The binder covers a mostly helical face of an HPr family phosphocarrier protein from Candidatus Avisuccinivibrio stercorigallinarum. On this surface, hydrophobic and aromatic side chains lie among basic and acidic ones. The binder is a nanobody (VHH) of 122 residues, numbered sequentially like the target and not by an antibody scheme. All structures and outcomes here are computed, not measured.

Target sequence: MQEFTFELSDPRGIHARPAGILSKFLSRFACDITIGAAEDDQVNAKHLLELMQLPLRQGDTLLMQFSGRDEVEAAEQTERFLSEHF

Starting nanobody: QVQLQESGGGLVQAGGSLRLSCAVSGSISSLNLMDWYRQAPGKQRELVASLFDDGFTFYADSVKGRFTITRDNAKNTVYLQMNSLKPEDTAVYYCHAVRVLGLGGADSINYWGQGTQVTVSS

Modelled complex:
């Protein structure tokens, strides 16, 4: 399993357009990908509606977890993608 | 069923330009994500450019400003315009696409082309 955290800078959280872009970006990977404020509060990051329903506040740190055959590639590419667009 | 076929690769001198084509069999409008990847000898495959169905684009830092991904729905074709080519751009370039099935999470289909060789000489 691979994981990393990132700090959410947008005060609106992950709203419809960024959520749509992120879920589609992640759909290229075969591994299971989850996102949430804590390990016990993870949702499917590929699932648009679950992303949009995350209870987020500005400055929250989000944990992403990657589990599957392409988990290393997925984690590396996703962390870079987030740093440039979120 | 979607099939992807790349063309337009070849040998080009550094500083030159090349346009790759990816012909899509079936409807290109059913694809949510269209990508170009490349793999140089002895290296891991890397994402070069991505075009989302809402028009959003993403480029690797190494090609940003030099490469442009576009699509022509009437021709069912995705393009990669490559300008200011460098020897380090030498690789096999692969067309890739994703079809997302519904809104329900991890259901997607990935399609890969067979690749086209691009060689940039100094």

In the starting model, the binder's F52, F56 and F58 cover a patch formed by the target's I21, F25, F81 and H85. Binder residues D35 and D53 form salt bridges with the target's R28 and K24, respectively. Substitutions always refer to the binder, and each variant is built on and compared with the reference, the best design so far.

## Variant 1

With L33I in CDR1, the modelled interface improves. Leucine packs against the target's K24 and R28, whereas isoleucine keeps only K24. Elsewhere, the binder's Y37 gains packing and a hydrogen bond with target Q77, and its D61 settles against target E84. The hydrogen bond from binder S50 to R28 disappears, as does the packing of F56 on the target's F81 and H85. These scattered changes suggest that the β-branched side chain shifts how the nanobody sits. This variant becomes the reference.

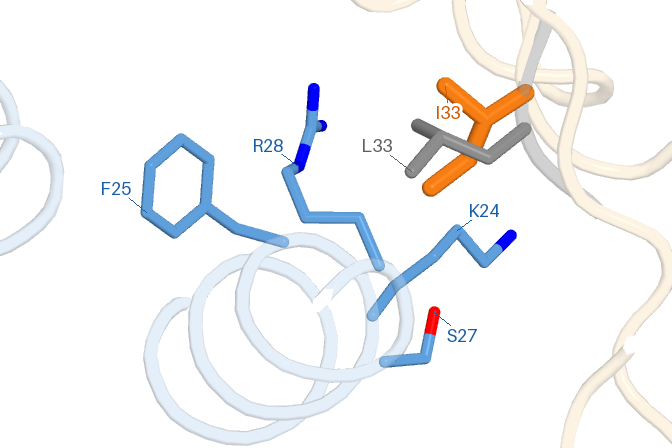
L33I beside target K24, F25, S27 and R28, with the old side chain gray, the new one orange and target residues blue. Here and below, any dashes link polar atoms that lie close in one sampled model; the description keeps to bonds found in a majority of the models.

## Variant 2

The modelled interface improves on introducing F52W/V100I/L103A. In CDR2, tryptophan keeps the phenylalanine's contacts with target I21, K24 and F25, offering them a broader ring. In CDR3, V100 only grazes target S27, but the longer isoleucine packs against S27 and K24. Position 103 stays marginal, near target H47. Fuller hydrophobic packing is a plausible cause, though the contributions cannot be separated. All three substitutions are carried forward.

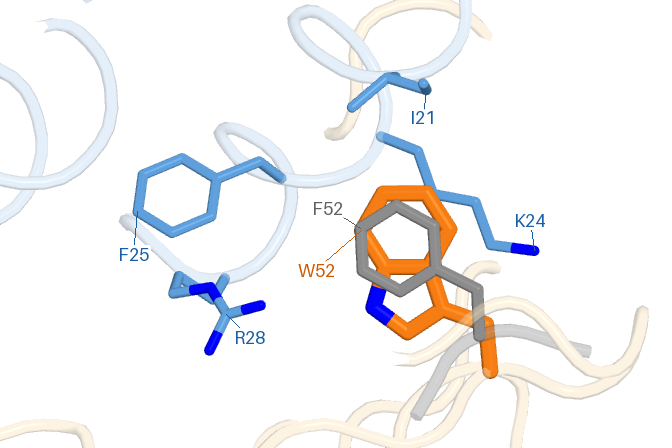
F52W with target I21, K24, F25 and R28.

## Variant 3

N32F/D35E/S108T makes the modelled interface deteriorate sharply, leaving no reliable pose. In the reference, N32 brushes target K24, D35 pairs with target R28, and S108 hydrogen-bonds to the backbone of target S27. Glutamate and threonine preserve the charge and the hydroxyl, so their shapes may be at fault, but so may the bulk of F32.

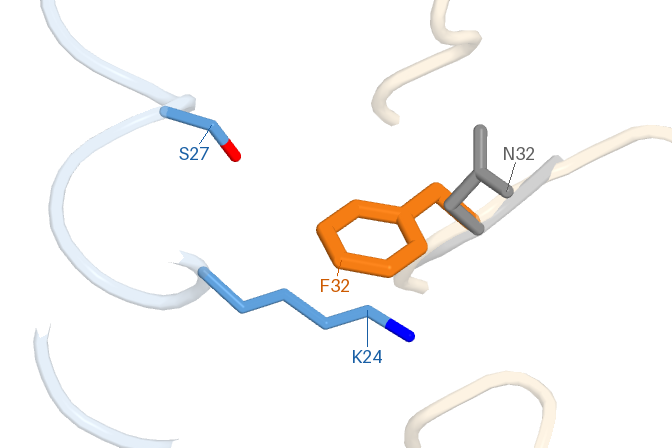
N32F, laid onto the reference pose, near target K24 and S27.

## Variant 4

Under S108L alone, the modelled interface deteriorates severely and the binder cannot be placed with confidence. Leucine has no hydroxyl to offer the backbone of target S27 and needs more room than serine. This CDR3 site probably suits a small polar residue.

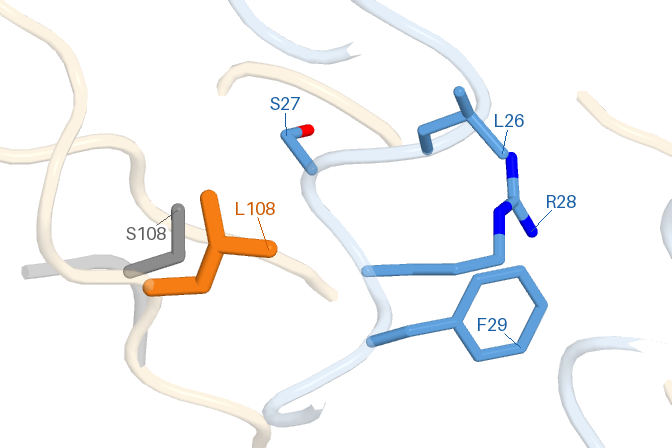
S108L, laid onto the reference pose, with target L26, S27, R28 and F29.

## Variant 5

D35Q/F58E/Y59W is followed by a steep deterioration of the modelled interface, with no dependable pose. D35Q removes the charge that pairs with target R28, and F58E puts a carboxylate where a ring covers target F25, F81 and H85. Either could be costly. Y59 reaches H85 through a backbone hydrogen bond, so the effect of changing its side chain is harder to judge.

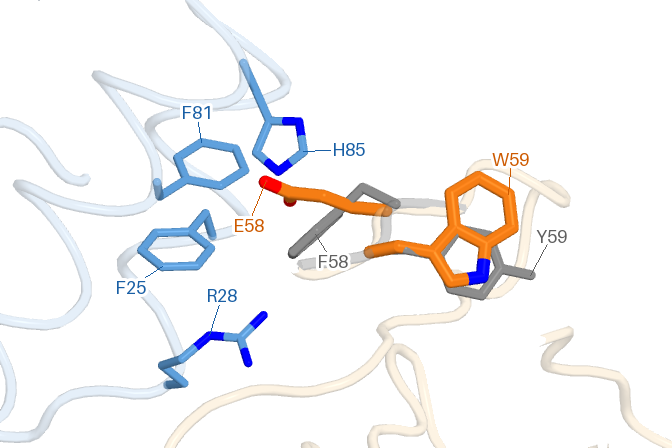
F58E and Y59W, laid onto the reference pose, with target F25, R28, F81 and H85.

## Variant 6

When F56S/Y59N is introduced in CDR2, the modelled interface improves. F56 packs on target I21, while serine has no lasting contact. Position 59 loses its backbone hydrogen bond to target H85 and only skims H85 and E84. Meanwhile, the binder's F58 moves its packing from target F25 to I21, perhaps using room vacated by F56. The contacts, mostly losses, do not readily explain the gain. Both substitutions enter the reference.

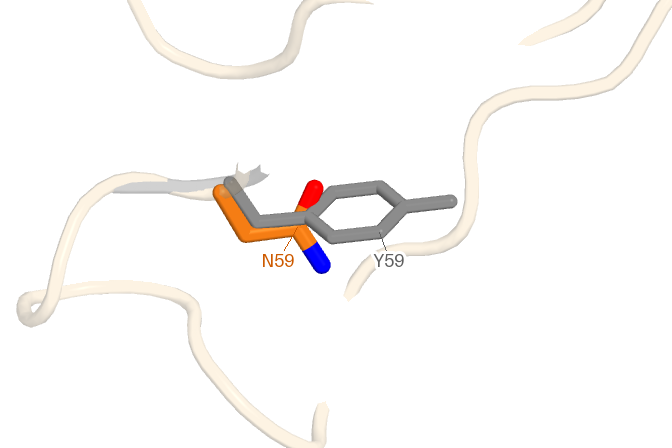
Y59N, with no target residue close enough to be drawn.

## Variant 7

For I33V/F58L/V98I, the modelled interface deteriorates greatly and no trustworthy pose emerges. The substitutions stay hydrophobic, but they shorten the side chain against target K24, remove the ring against target I21, F81 and H85, and add bulk against target R28, respectively. Shape seems to matter beyond hydrophobicity, although no single culprit is isolated.

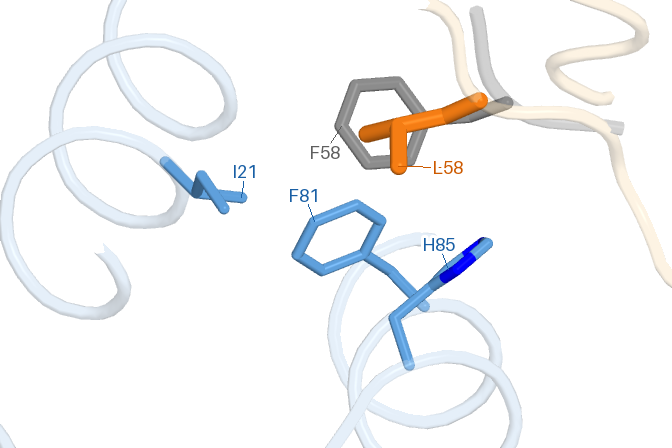
F58L with target I21, F81 and H85.

## Variant 8

Combining I33W/S50T/N110L causes the modelled interface to deteriorate drastically, and the pose becomes uncertain. Tryptophan may be too large for the space I33 fills against target K24. Leucine lacks the amide with which N110 can hydrogen-bond to the backbone of target R28. S50 makes only glancing contact with R28, and the part played by threonine is unknown.

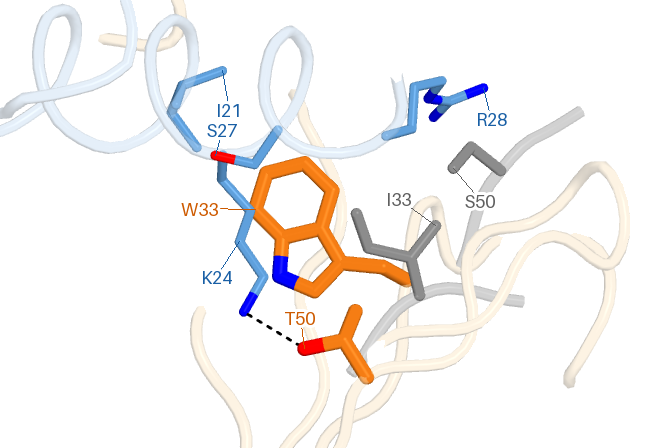
I33W and S50T, laid onto the reference pose, with target I21, K24, S27 and R28.

## Variant 9

The modelled interface deteriorates with I33L/W52F/F58Y. Leucine only grazes target K24, F25 and R28, where isoleucine packs on K24. F52 retains the tryptophan's partners and adds target F81. Y58 keeps F81 and H85 and hydrogen-bonds to target E84, but leaves I21. Binder D54 gains a salt bridge to target R17, while binder R45 loses one to target E73. The new polar contacts apparently do not make up for the losses.

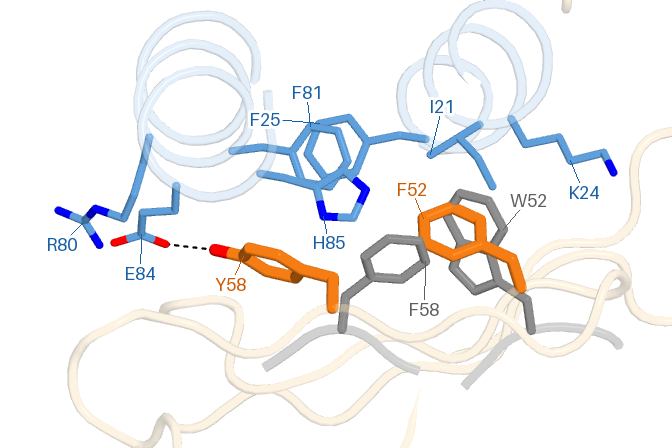
W52F and F58Y with target I21, K24, F25, R80, F81, E84 and H85.

## Variant 10

V98I/G104S/N110Q, all in CDR3, leads the modelled interface to deteriorate. I98 still packs on target R28, and Q110 keeps the hydrogen bond to that residue's backbone while adding packing. Position 104 remains at the fringe of target K46 and H47, and binder G105 gains a backbone hydrogen bond with K46. The contacts do not account for the decline, though two larger residues beside R28 might strain the loop.

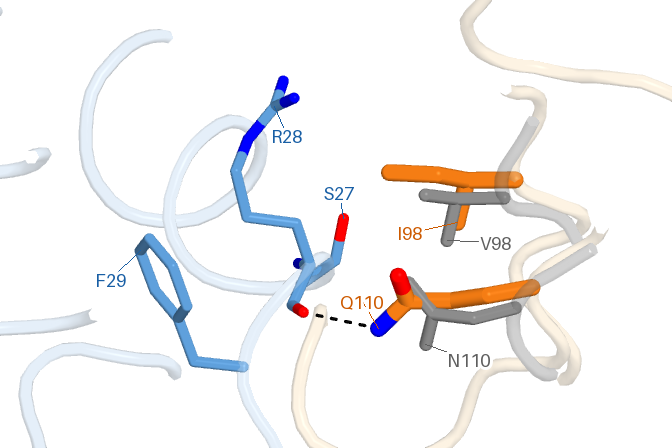
N110Q and V98I with target S27, R28 and F29.

## Variant 11

With W52F/A103L/G104D, the modelled interface is essentially unchanged. Phenylalanine covers target I21, K24 and F25 as tryptophan does, and neither residue at 103 holds a contact. Unlike glycine, D104 packs on target H47 and hydrogen-bonds to the backbone of target L48. Binder S56 gains a hydrogen bond to target R17, but the salt bridge from binder R45 to target E73 is lost. Gains and losses may cancel, and the reference stays.

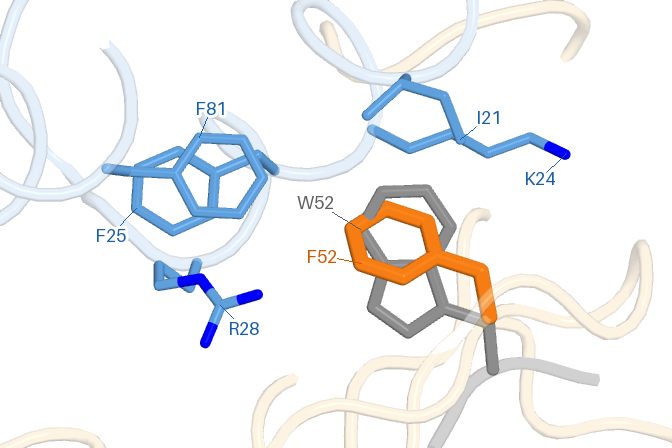
W52F with target I21, K24, F25, R28 and F81.

## Variant 12

On its own, W52A makes the modelled interface deteriorate profoundly, with no credible pose. A methyl group cannot span target I21, F25 and the aliphatic stem of K24. Since both phenylalanine and tryptophan can cover this patch, a large hydrophobic ring appears to be what it needs.

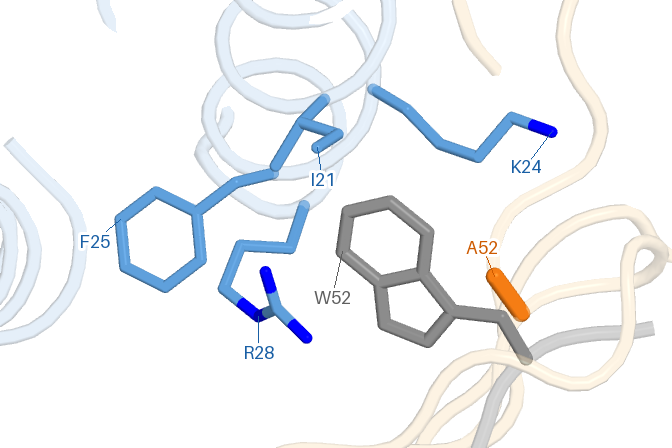
W52A with target I21, K24, F25 and R28.

## Variant 13

The single substitution F58Y brings a severe deterioration of the modelled interface, and the pose is no longer well defined. The added hydroxyl may be hard to accommodate where F58 meets target I21, F81 and H85. Y58 does find a pose in variant 9, alongside L33 and F52, so its cost seems to depend on its surroundings.

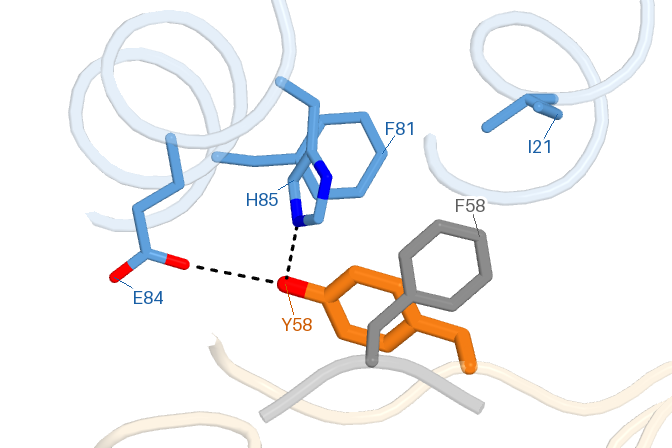
F58Y with target I21, F81, E84 and H85.

## Variant 14

After F58S/N110E, the modelled interface deteriorates heavily and the nanobody adopts a different pose. Position 58 leaves target I21, F81 and H85 for R28, while position 110 exchanges its hydrogen bond to the R28 backbone for a salt bridge with target R17. These contacts probably reflect displacement after the original anchors are lost.

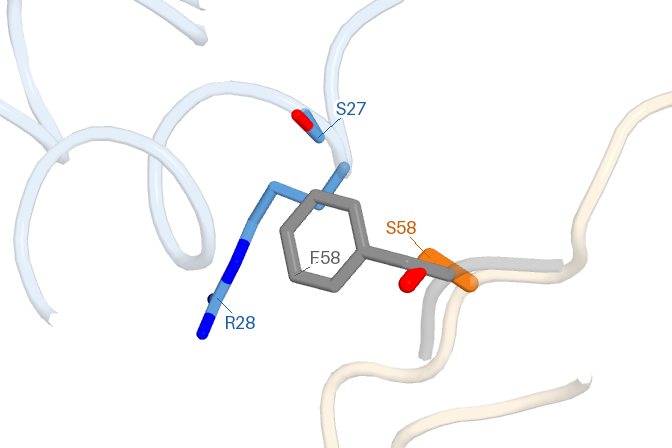
F58S with target S27 and R28, the reference binder laid onto the new pose.

## Variant 15

G104Y/G105R results in a large deterioration of the modelled interface. Both CDR3 glycines touch the target only lightly, around S27, K46 and H47. Y104 packs on target L49, but R105 finds no stable partner. Bulky residues may restrict the loop's shape, and arginine adds positive charge near the target's K46.

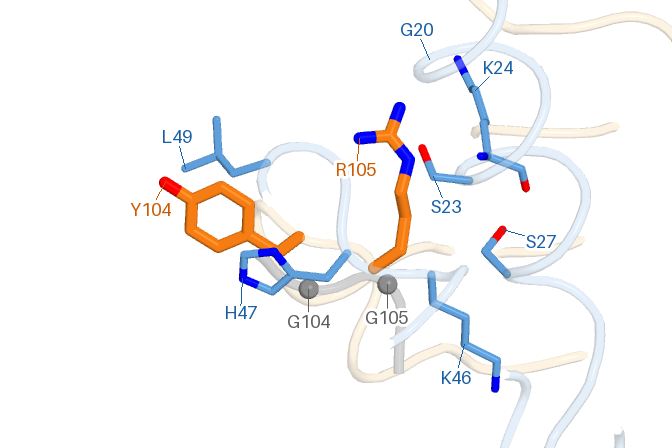
G104Y and G105R with target G20, S23, K24, S27, K46, H47 and L49.

## Variant 16

With I33V/D53G/G105Y, the modelled interface deteriorates steeply and yields no convincing pose. Target K24 faces a shorter packing partner at 33 and loses its salt bridge partner at 53. Tyrosine at 105 may also crowd target S27 and K46. Any of these could contribute.

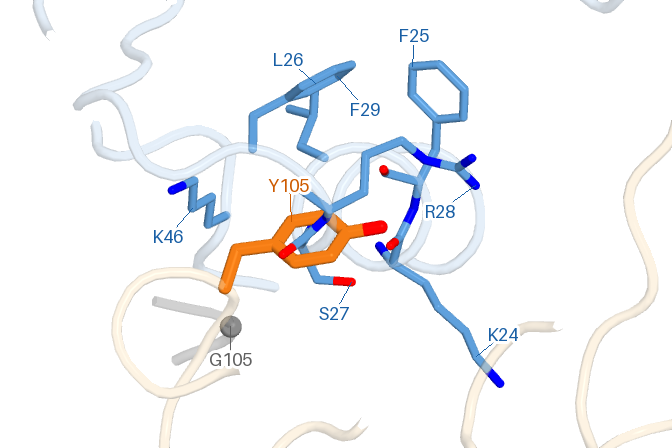
G105Y, laid onto the reference pose, with target K24, F25, L26, S27, R28, F29 and K46.

## The resulting design

Variant 6 is the best overall, carrying L33I/F52W/F56S/Y59N/V100I/L103A. Its predicted interface is confident and far better than that of the starting nanobody.

Final sequence: QVQLQESGGGLVQAGGSLRLSCAVSGSISSLNIMDWYRQAPGKQRELVASLWDDGSTFNADSVKGRFTITRDNAKNTVYLQMNSLKPEDTAVYYCHAVRILGAGGADSINYWGQGTQVTVSS

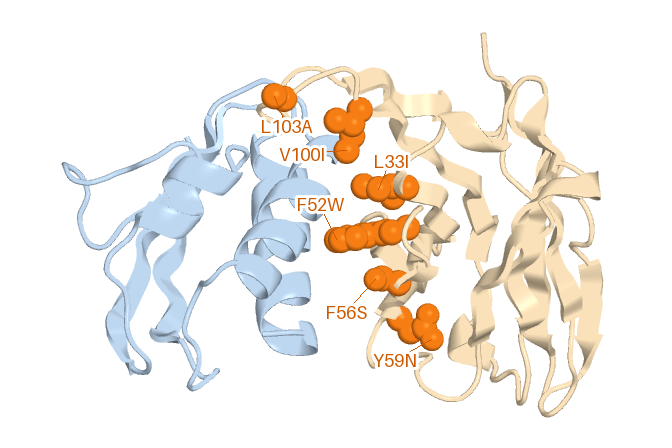
The whole final complex, with the target pale blue, the binder pale orange and side chains that differ from the start as orange spheres.

The predictions favor a binder with aromatic cover for the target's hydrophobic patch: tryptophan or phenylalanine at 52 over I21, K24 and F25, and phenylalanine at 58 over I21, F81 and H85. Isoleucines at binder positions 33 and 100 pack on target K24, and valine at 98 on target R28. Around this core, binder D53, D35 and R45 complement target K24, R28 and E73, and binder Y37 hydrogen-bonds to target R28 and Q77, although these pairings are not tested singly. The compact polar residues S108 and N110 engage the target backbone at S27 and R28. Binder positions 56 and 59 do not need rings, and 103 contributes little contact.

The clearest substitutions to avoid, each tested alone, are alanine at 52, tyrosine at 58 and leucine at 108. On the weaker evidence of combined substitutions, the models also disfavor losing the ring at 58, altering the aspartates at 35 and 53, enlarging 98 or 110, and placing bulky residues at 104 and 105.